Student: The target is the cyanobacterial Clp protease adapter protein ClpS, with this sequence: MATETVTRPETIRKIAPRYRVLLHNDDYNSMEYVVQTLMQVVNGLTQPQAVDIMMAAHASGCALVITCVQEHAEFYCEGLQSKGLTSTIEPES

The starting binder is a nanobody of 123 residues: EVQLVESGGGLVKPGGSLRLSCAASGRSDIDYHMAWFRQAPGKEREFVSAISVELATFYADSVKGRFTISRDNAKNSLYLQMNSLRAEDTAVYYCAAILFVLENNIITLTEYWGQGTLVTVSS

Predicted starting complex, target first:
Amino acid sequence: MATETVTRPETIRKIAPRYRVLLHNDDYNSMEYVVQTLMQVVNGLTQPQAVDIMMAAHASGCALVITCVQEHAEFYCEGLQSKGLTSTIEPES
Amino acid sequence: EVQLVESGGGLVKPGGSLRLSCAASGRSDIDYHMAWFRQAPGKEREFVSAISVELATFYADSVKGRFTISRDNAKNSLYLQMNSLRAEDTAVYYCAAILFVLENNIITLTEYWGQGTLVTVSS
């Protein structure tokens, strides 16, 4: 009589994957609004950091806002989108 | 109040180089972001390059690898080294100082602009 052993996932490590929150350039929102919105949504950003992010998005079309666990990245991205900014997330890889 | 004066513009052949300077005066106790913009005849003013108070640098895609921005805070001066110039770089170049003020949880922006310096890239 043979029995089959089911492989258990105990060896899978729980590593919270990190995501990059991106801000994309837009031509509709003022520089002040973008900076203020970044600081309001991503509370840990300082004003110089928010200005640098805004400038990077305008210069290159896209800028990294923050890298964090997926749940926080989704929260930030949705927050930025709800205030009229263009934001996406992607795996840090 | 900040006053900005650009210099270094001129006529240069394609492939040549120019170095623009911008002298800032007035308020030396305020840290501000500095930038170069340009405006070609019949076009809207466009972003060229910026350098933040934390010395992060930013470039428009059209100038990356050819232009280098720098600042000397001791001299309150901003520079733009322009190499491998092309005909499409012909424009009036403007220096700007940008101050973001946070007051009562409201961000306001004050911009100071120079009068511009003409760069002509032509055979």

How does it sit on the target?

Tutor: That is uncertain, because the prediction cannot place it reliably. All structures and binding outcomes here are computed from modelled complexes, not measured. Residues are numbered sequentially along each chain, without an antibody numbering scheme. Each mutant is compared with the current lead, which for now is the starting design.

Student: Would the mutant with F to W at position 58, in the binder's CDR2, bind more weakly than the current lead, or more strongly?

Tutor: More weakly, the prediction says. Tryptophan keeps the position aromatic but enlarges it. Neither design has a dependable pose, so contacts cannot explain the loss.

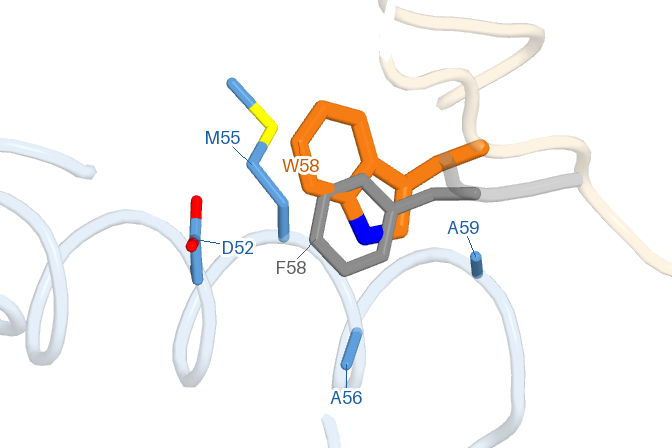
F to W at binder position 58, with the old side chain gray, the new one orange, and target D52, M55, A56 and A59 blue. Each close-up shows one of several predicted models, with close polar atoms joined by dashes; the text goes by what most predictions agree on, which may be fewer bonds.

Student: If we take F to L at position 58 instead, does binding suffer?

Tutor: Yes, it is predicted to suffer. Leucine is still hydrophobic, but smaller and without the flat ring. The binder's placement remains unresolved, and F58 stays.

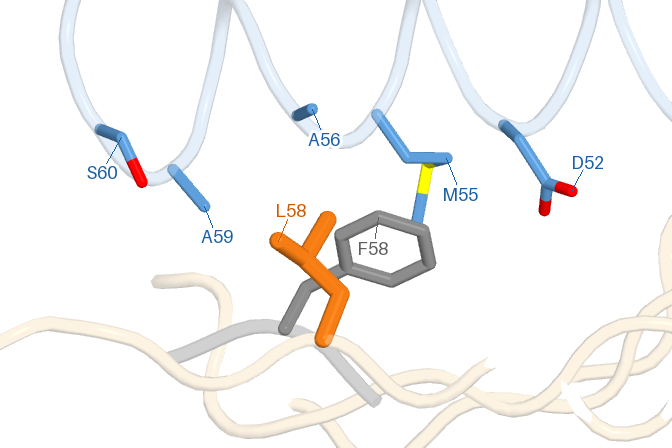
F to L at binder position 58, with target D52, M55, A56, A59 and S60.

Student: Assume Y to I at position 59 is introduced. Is binding predicted to drop?

Tutor: Yes, it is predicted to drop. This CDR2 substitution trades a ring and its hydroxyl for a branched aliphatic group. With no trustworthy pose before or after, the cause is open.

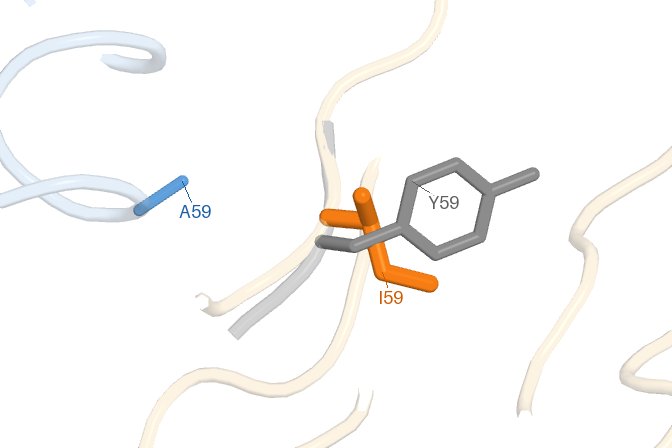
Y to I at binder position 59, with target A59.

Student: F to D at position 100, in CDR3: keep or toss?

Tutor: Toss; predicted binding worsens. A large nonpolar ring gives way to a small charged group, though neither complex is defined well enough to say which contacts change.

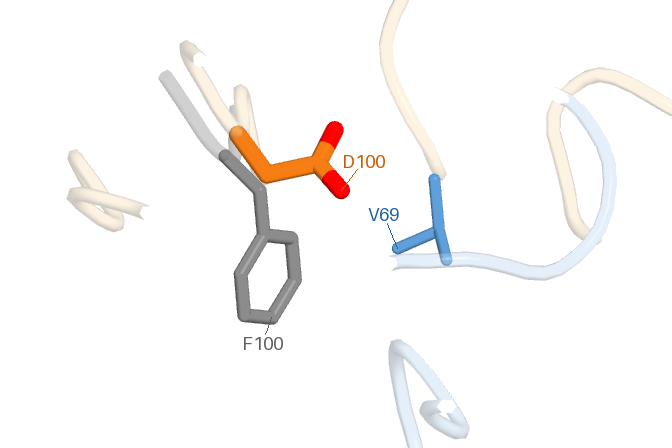
F to D at binder position 100, with the old binder laid onto the new pose and target V69 shown.

Student: Explain what F to Q at position 58 does to binding.

Tutor: It impairs predicted binding, again without a settled pose. A larger aromatic, a smaller aliphatic and a polar amide all fall short here, which suggests that phenylalanine's particular size and shape matter.

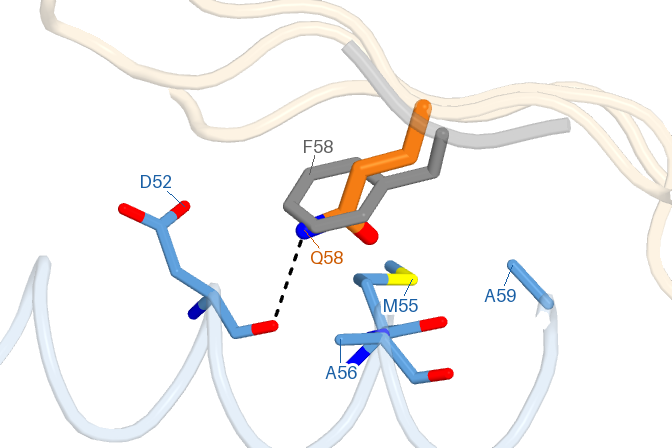
F to Q at binder position 58, with target D52, M55, A56 and A59.

Student: Which better describes the mutant with I to F at position 107: a stronger binder than the current lead, or a weaker one?

Tutor: A weaker one, as modelled. This CDR3 position stays hydrophobic while gaining bulk, but the docking is too uncertain to supply a reason. The starting design remains the current lead.

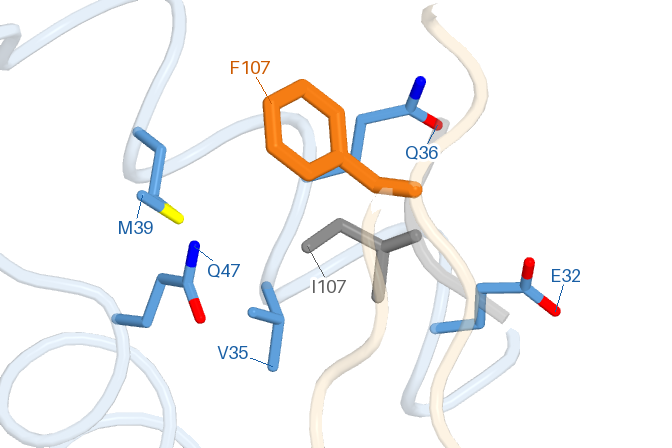
I to F at binder position 107, with target E32, V35, Q36, M39 and Q47.

Student: Would E to T at position 54, in CDR2, make binding weaker or stronger?

Tutor: Far stronger, by prediction, and this mutant becomes the current lead. With glutamate the binder has no reliable placement. With threonine it has one, in which T54 rests against target D52 and forms a hydrogen bond to it. A plausible reading is that glutamate's negative charge repels that aspartate, whereas threonine is short, neutral and able to donate a hydrogen bond.

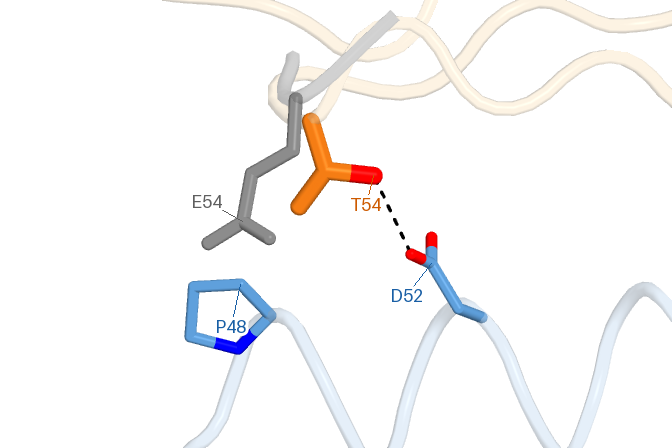
E to T at binder position 54, with target P48 and D52.

Student: If we then make T to Y at position 54, does binding suffer?

Tutor: Yes, it is expected to suffer badly. Threonine's hydrogen bond and close fit to target D52 give way to an uncertain pose. Tyrosine also has a hydroxyl, but holds it at the far end of a bulky ring, probably too far out to do the same job.

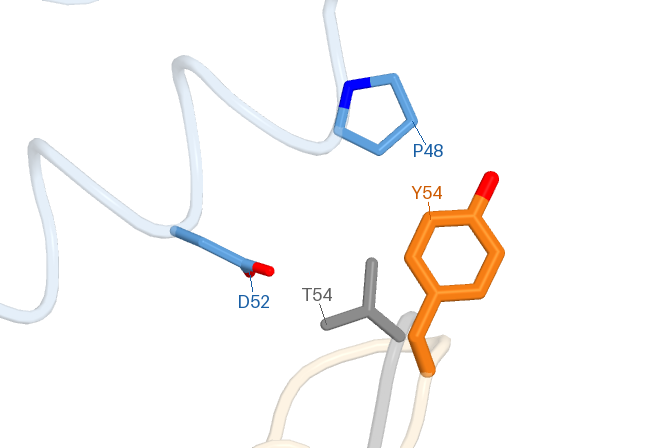
T to Y at binder position 54, with target P48 and D52.

Student: Assume S to D at position 52 is introduced in the binder's CDR2. Is binding predicted to drop?

Tutor: Yes, it is predicted to drop steeply. Binder S52 hydrogen-bonds to target D52 in the current lead, while the mutant cannot be placed with confidence. Replacing a hydroxyl with a carboxylate likely removes that bond and brings like charges together, echoing the glutamate at position 54.

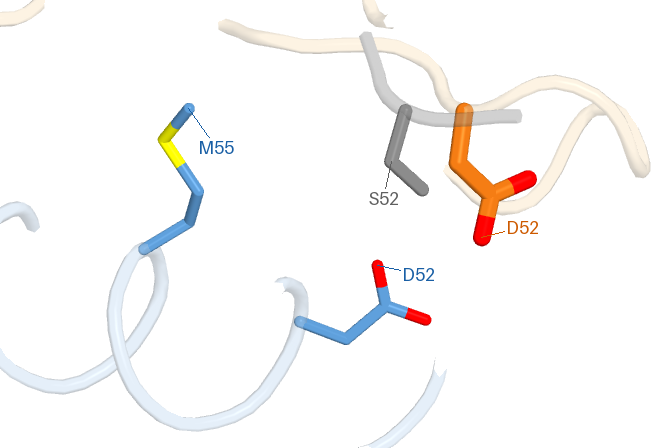
S to D at binder position 52, with target D52 and M55.

Student: I to F at position 98, in CDR3: keep or toss?

Tutor: Keep; computed binding improves. Isoleucine makes no consistent contact with the target, whereas phenylalanine lies against target M31. The longer side chain seems to bridge a gap, and methionine's flexible, sulfur-containing chain is a good partner for an aromatic ring. The current lead now carries T54 and F98.

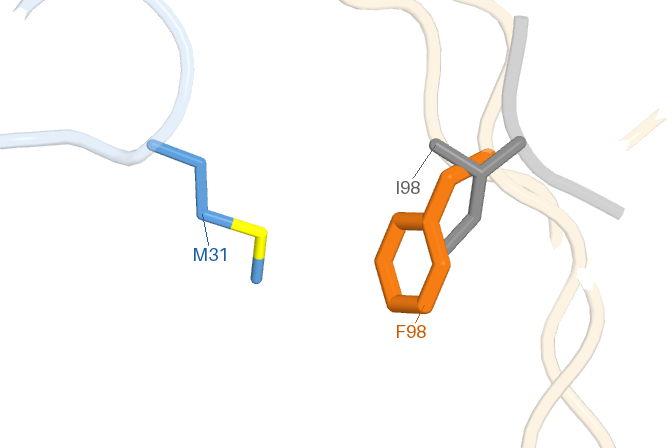
I to F at binder position 98, with target M31.

Student: Explain what T to N at position 54 does to binding.

Tutor: It greatly impairs modelled binding. Threonine hydrogen-bonds to target D52, but asparagine only grazes that residue and target P48. Binder S52 also loses its bond to target D52, while binder H33 gains one, and binder I107 shifts from target E32 to M39. Being neutral and polar is apparently not enough: the amide may have the wrong geometry to preserve the arrangement around the aspartate.

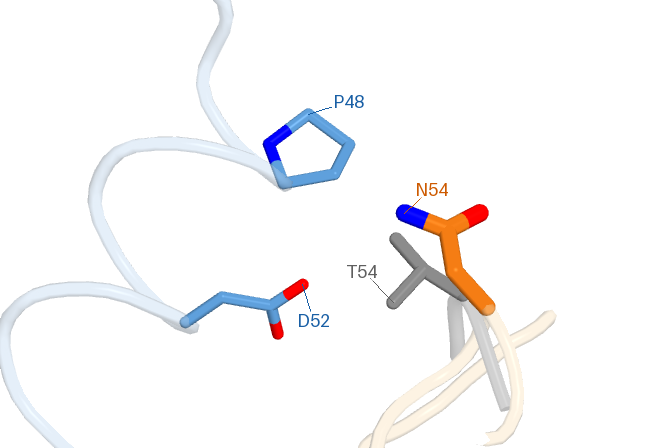
T to N at binder position 54, with target P48 and D52.

Student: Which better describes the mutant with V to F at position 53, in CDR2: stronger than the current lead, or weaker?

Tutor: Much weaker, in the prediction. Valine only brushes target P48, and phenylalanine makes fuller contact with it. However, binder S52 loses its hydrogen bond to target D52, and binder F98 comes away from target M31. The ring may wedge the binder out of position, so that a local gain costs more elsewhere.

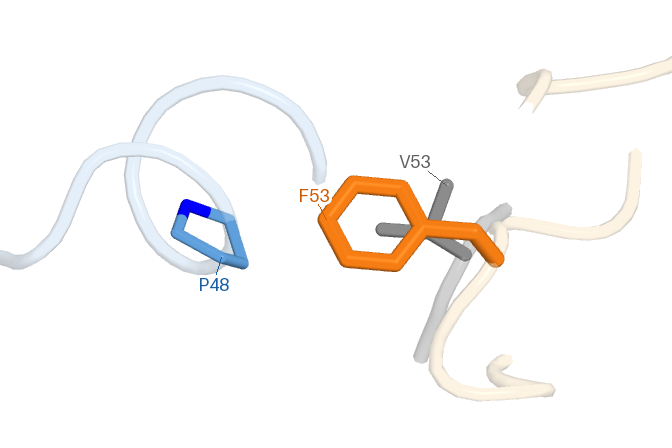
V to F at binder position 53, with target P48.

Student: Would the mutant with H to L at position 33, in CDR1, bind more weakly or more strongly?

Tutor: More strongly, according to the prediction. Histidine sits against target V51 and M55, and leucine keeps only M55. Elsewhere, binder F47 gains contact with target M55, binder V53 with target P48, and binder I107 with target Q47, although a backbone hydrogen bond between binder N105 and target Q36 disappears. A nonpolar side chain may suit this greasy patch better than histidine and let the surrounding residues settle closer. L33 joins T54 and F98 in the current lead.

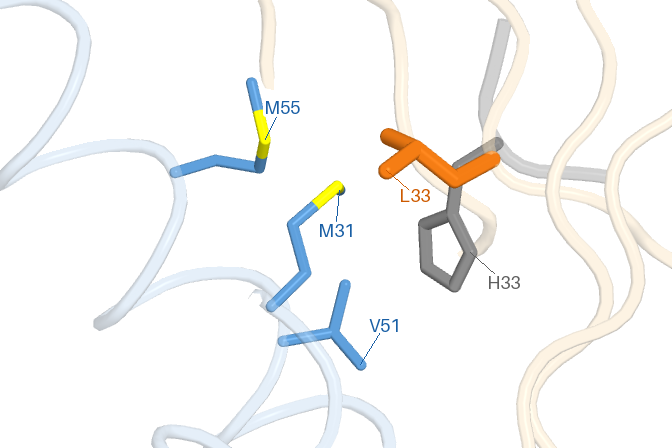
H to L at binder position 33, with target M31, V51 and M55.

Student: If we make F to H at position 100, does binding suffer?

Tutor: Yes, predicted binding suffers severely. In the current lead, F100 nestles among target M31, V35 and V51 and makes a backbone hydrogen bond to target Q47. With histidine, no dependable pose remains. That hydrophobic cluster probably needs a nonpolar partner, which would also fit the earlier result with aspartate.

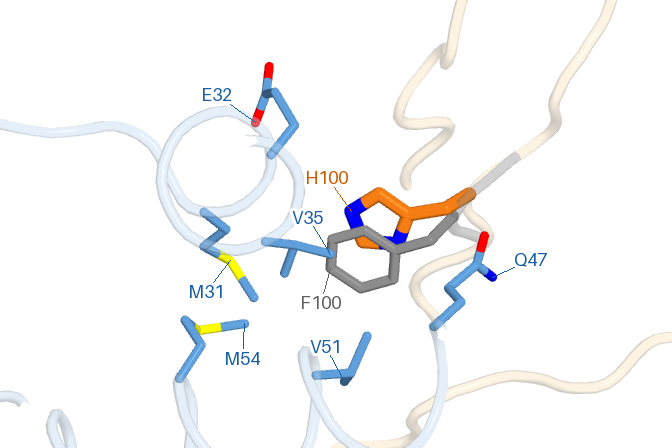
F to H at binder position 100, with the mutant laid onto the earlier design's pose beside target M31, E32, V35, Q47, V51 and M54.

Student: Assume T to Y at position 54 is introduced again, now alongside L33 and F98. Is binding predicted to drop?

Tutor: Yes, it is predicted to drop sharply. This time there is a pose to inspect: tyrosine leans on target P48 and gives up threonine's hydrogen bond and packing with target D52. Binder V53 loses its contact with P48, while binder I107 gains one with target M39. The ring appears to take its neighbour's place while leaving its own job undone.

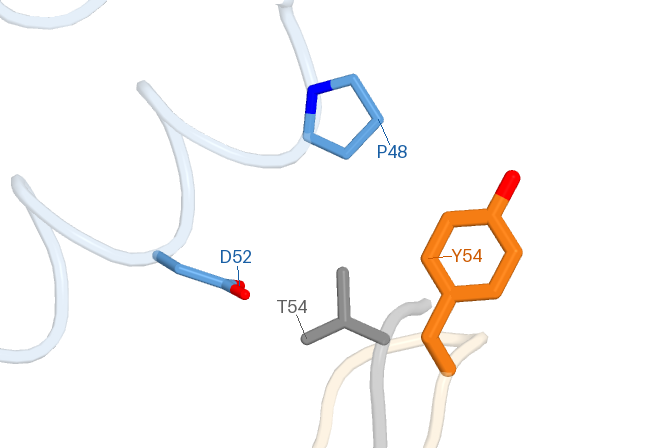
T to Y at binder position 54, with target P48 and D52.

Student: I to N at position 106, in CDR3: keep or toss?

Tutor: Either; predicted binding is about the same, so the current lead stands. Both side chains merely skim target Q36. With so little contact, a switch from hydrophobic to polar presumably has little to disturb.

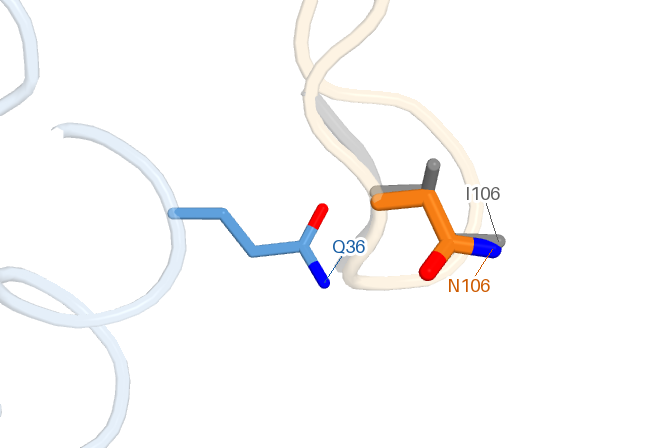
I to N at binder position 106, with target Q36.

Student: Explain what V to N at position 101 does to binding.

Tutor: It leaves computed binding essentially unchanged, and V101 stays. Valine and asparagine alike make only glancing contact with target Q47. Although this CDR3 residue is next to binder F100, its side chain seems to contribute little.

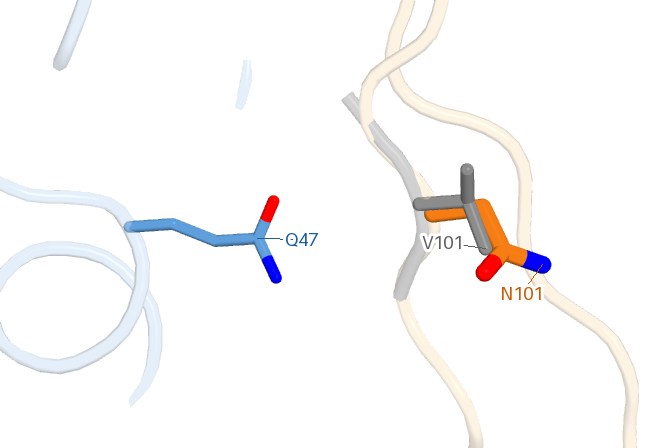
V to N at binder position 101, with target Q47.

Student: Which design comes out best overall?

Tutor: The one combining E to T at position 54, I to F at position 98 and H to L at position 33. It is predicted to bind far better than the start, with a confidently modelled interface.

Its sequence is: EVQLVESGGGLVKPGGSLRLSCAASGRSDIDYLMAWFRQAPGKEREFVSAISVTLATFYADSVKGRFTISRDNAKNSLYLQMNSLRAEDTAVYYCAAFLFVLENNIITLTEYWGQGTLVTVSS

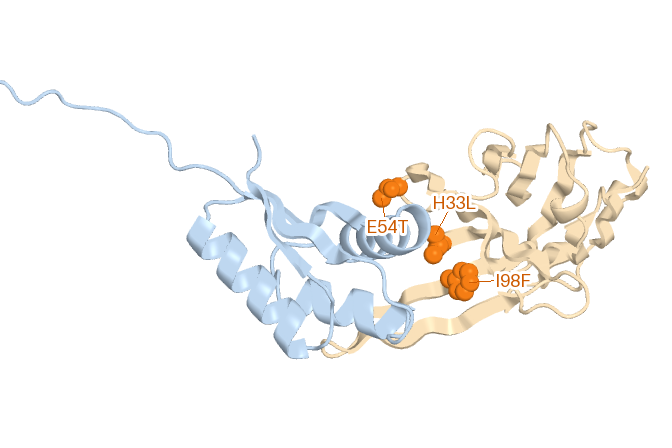
The whole final complex, with the target pale blue, the binder pale orange, and the side chains that differ from the start as orange spheres.

Student: So what does this target want from a binder?

Tutor: The predictions favor nonpolar cover for a helical surface, together with small hydrogen-bonding partners for target D52. Binder S52 and T54 provide those partners, while the compact V53 between them rests on target P48.

Around target M55, the favored design uses hydrophobic L33, F58 and framework F47. Binder F58 also covers target D52 and A56, and binder F47 reaches target H58 and A59. In CDR3, the predictions favor phenylalanine at position 98, against target M31, and at position 100, against target M31, V35 and V51. Aliphatic side chains complete the surface, with binder I107 lying across target E32, V35, Q36 and Q47, and binder L109 on target M31 and E32. Backbone hydrogen bonds tie binder F100 and L102 to target Q47, and binder I107 to target Q36.

On the binder, the predictions argue against acidic residues at 52 or 54, asparagine at 54, aromatic bulk at 53, 54 or 107, and polar or charged replacements for F100. They also favor leaving F58 and Y59 alone, though those comparisons, like the one at 107, come from uncertain poses. Positions 101 and 106 hardly meet the target, and each accepts asparagine with little predicted effect.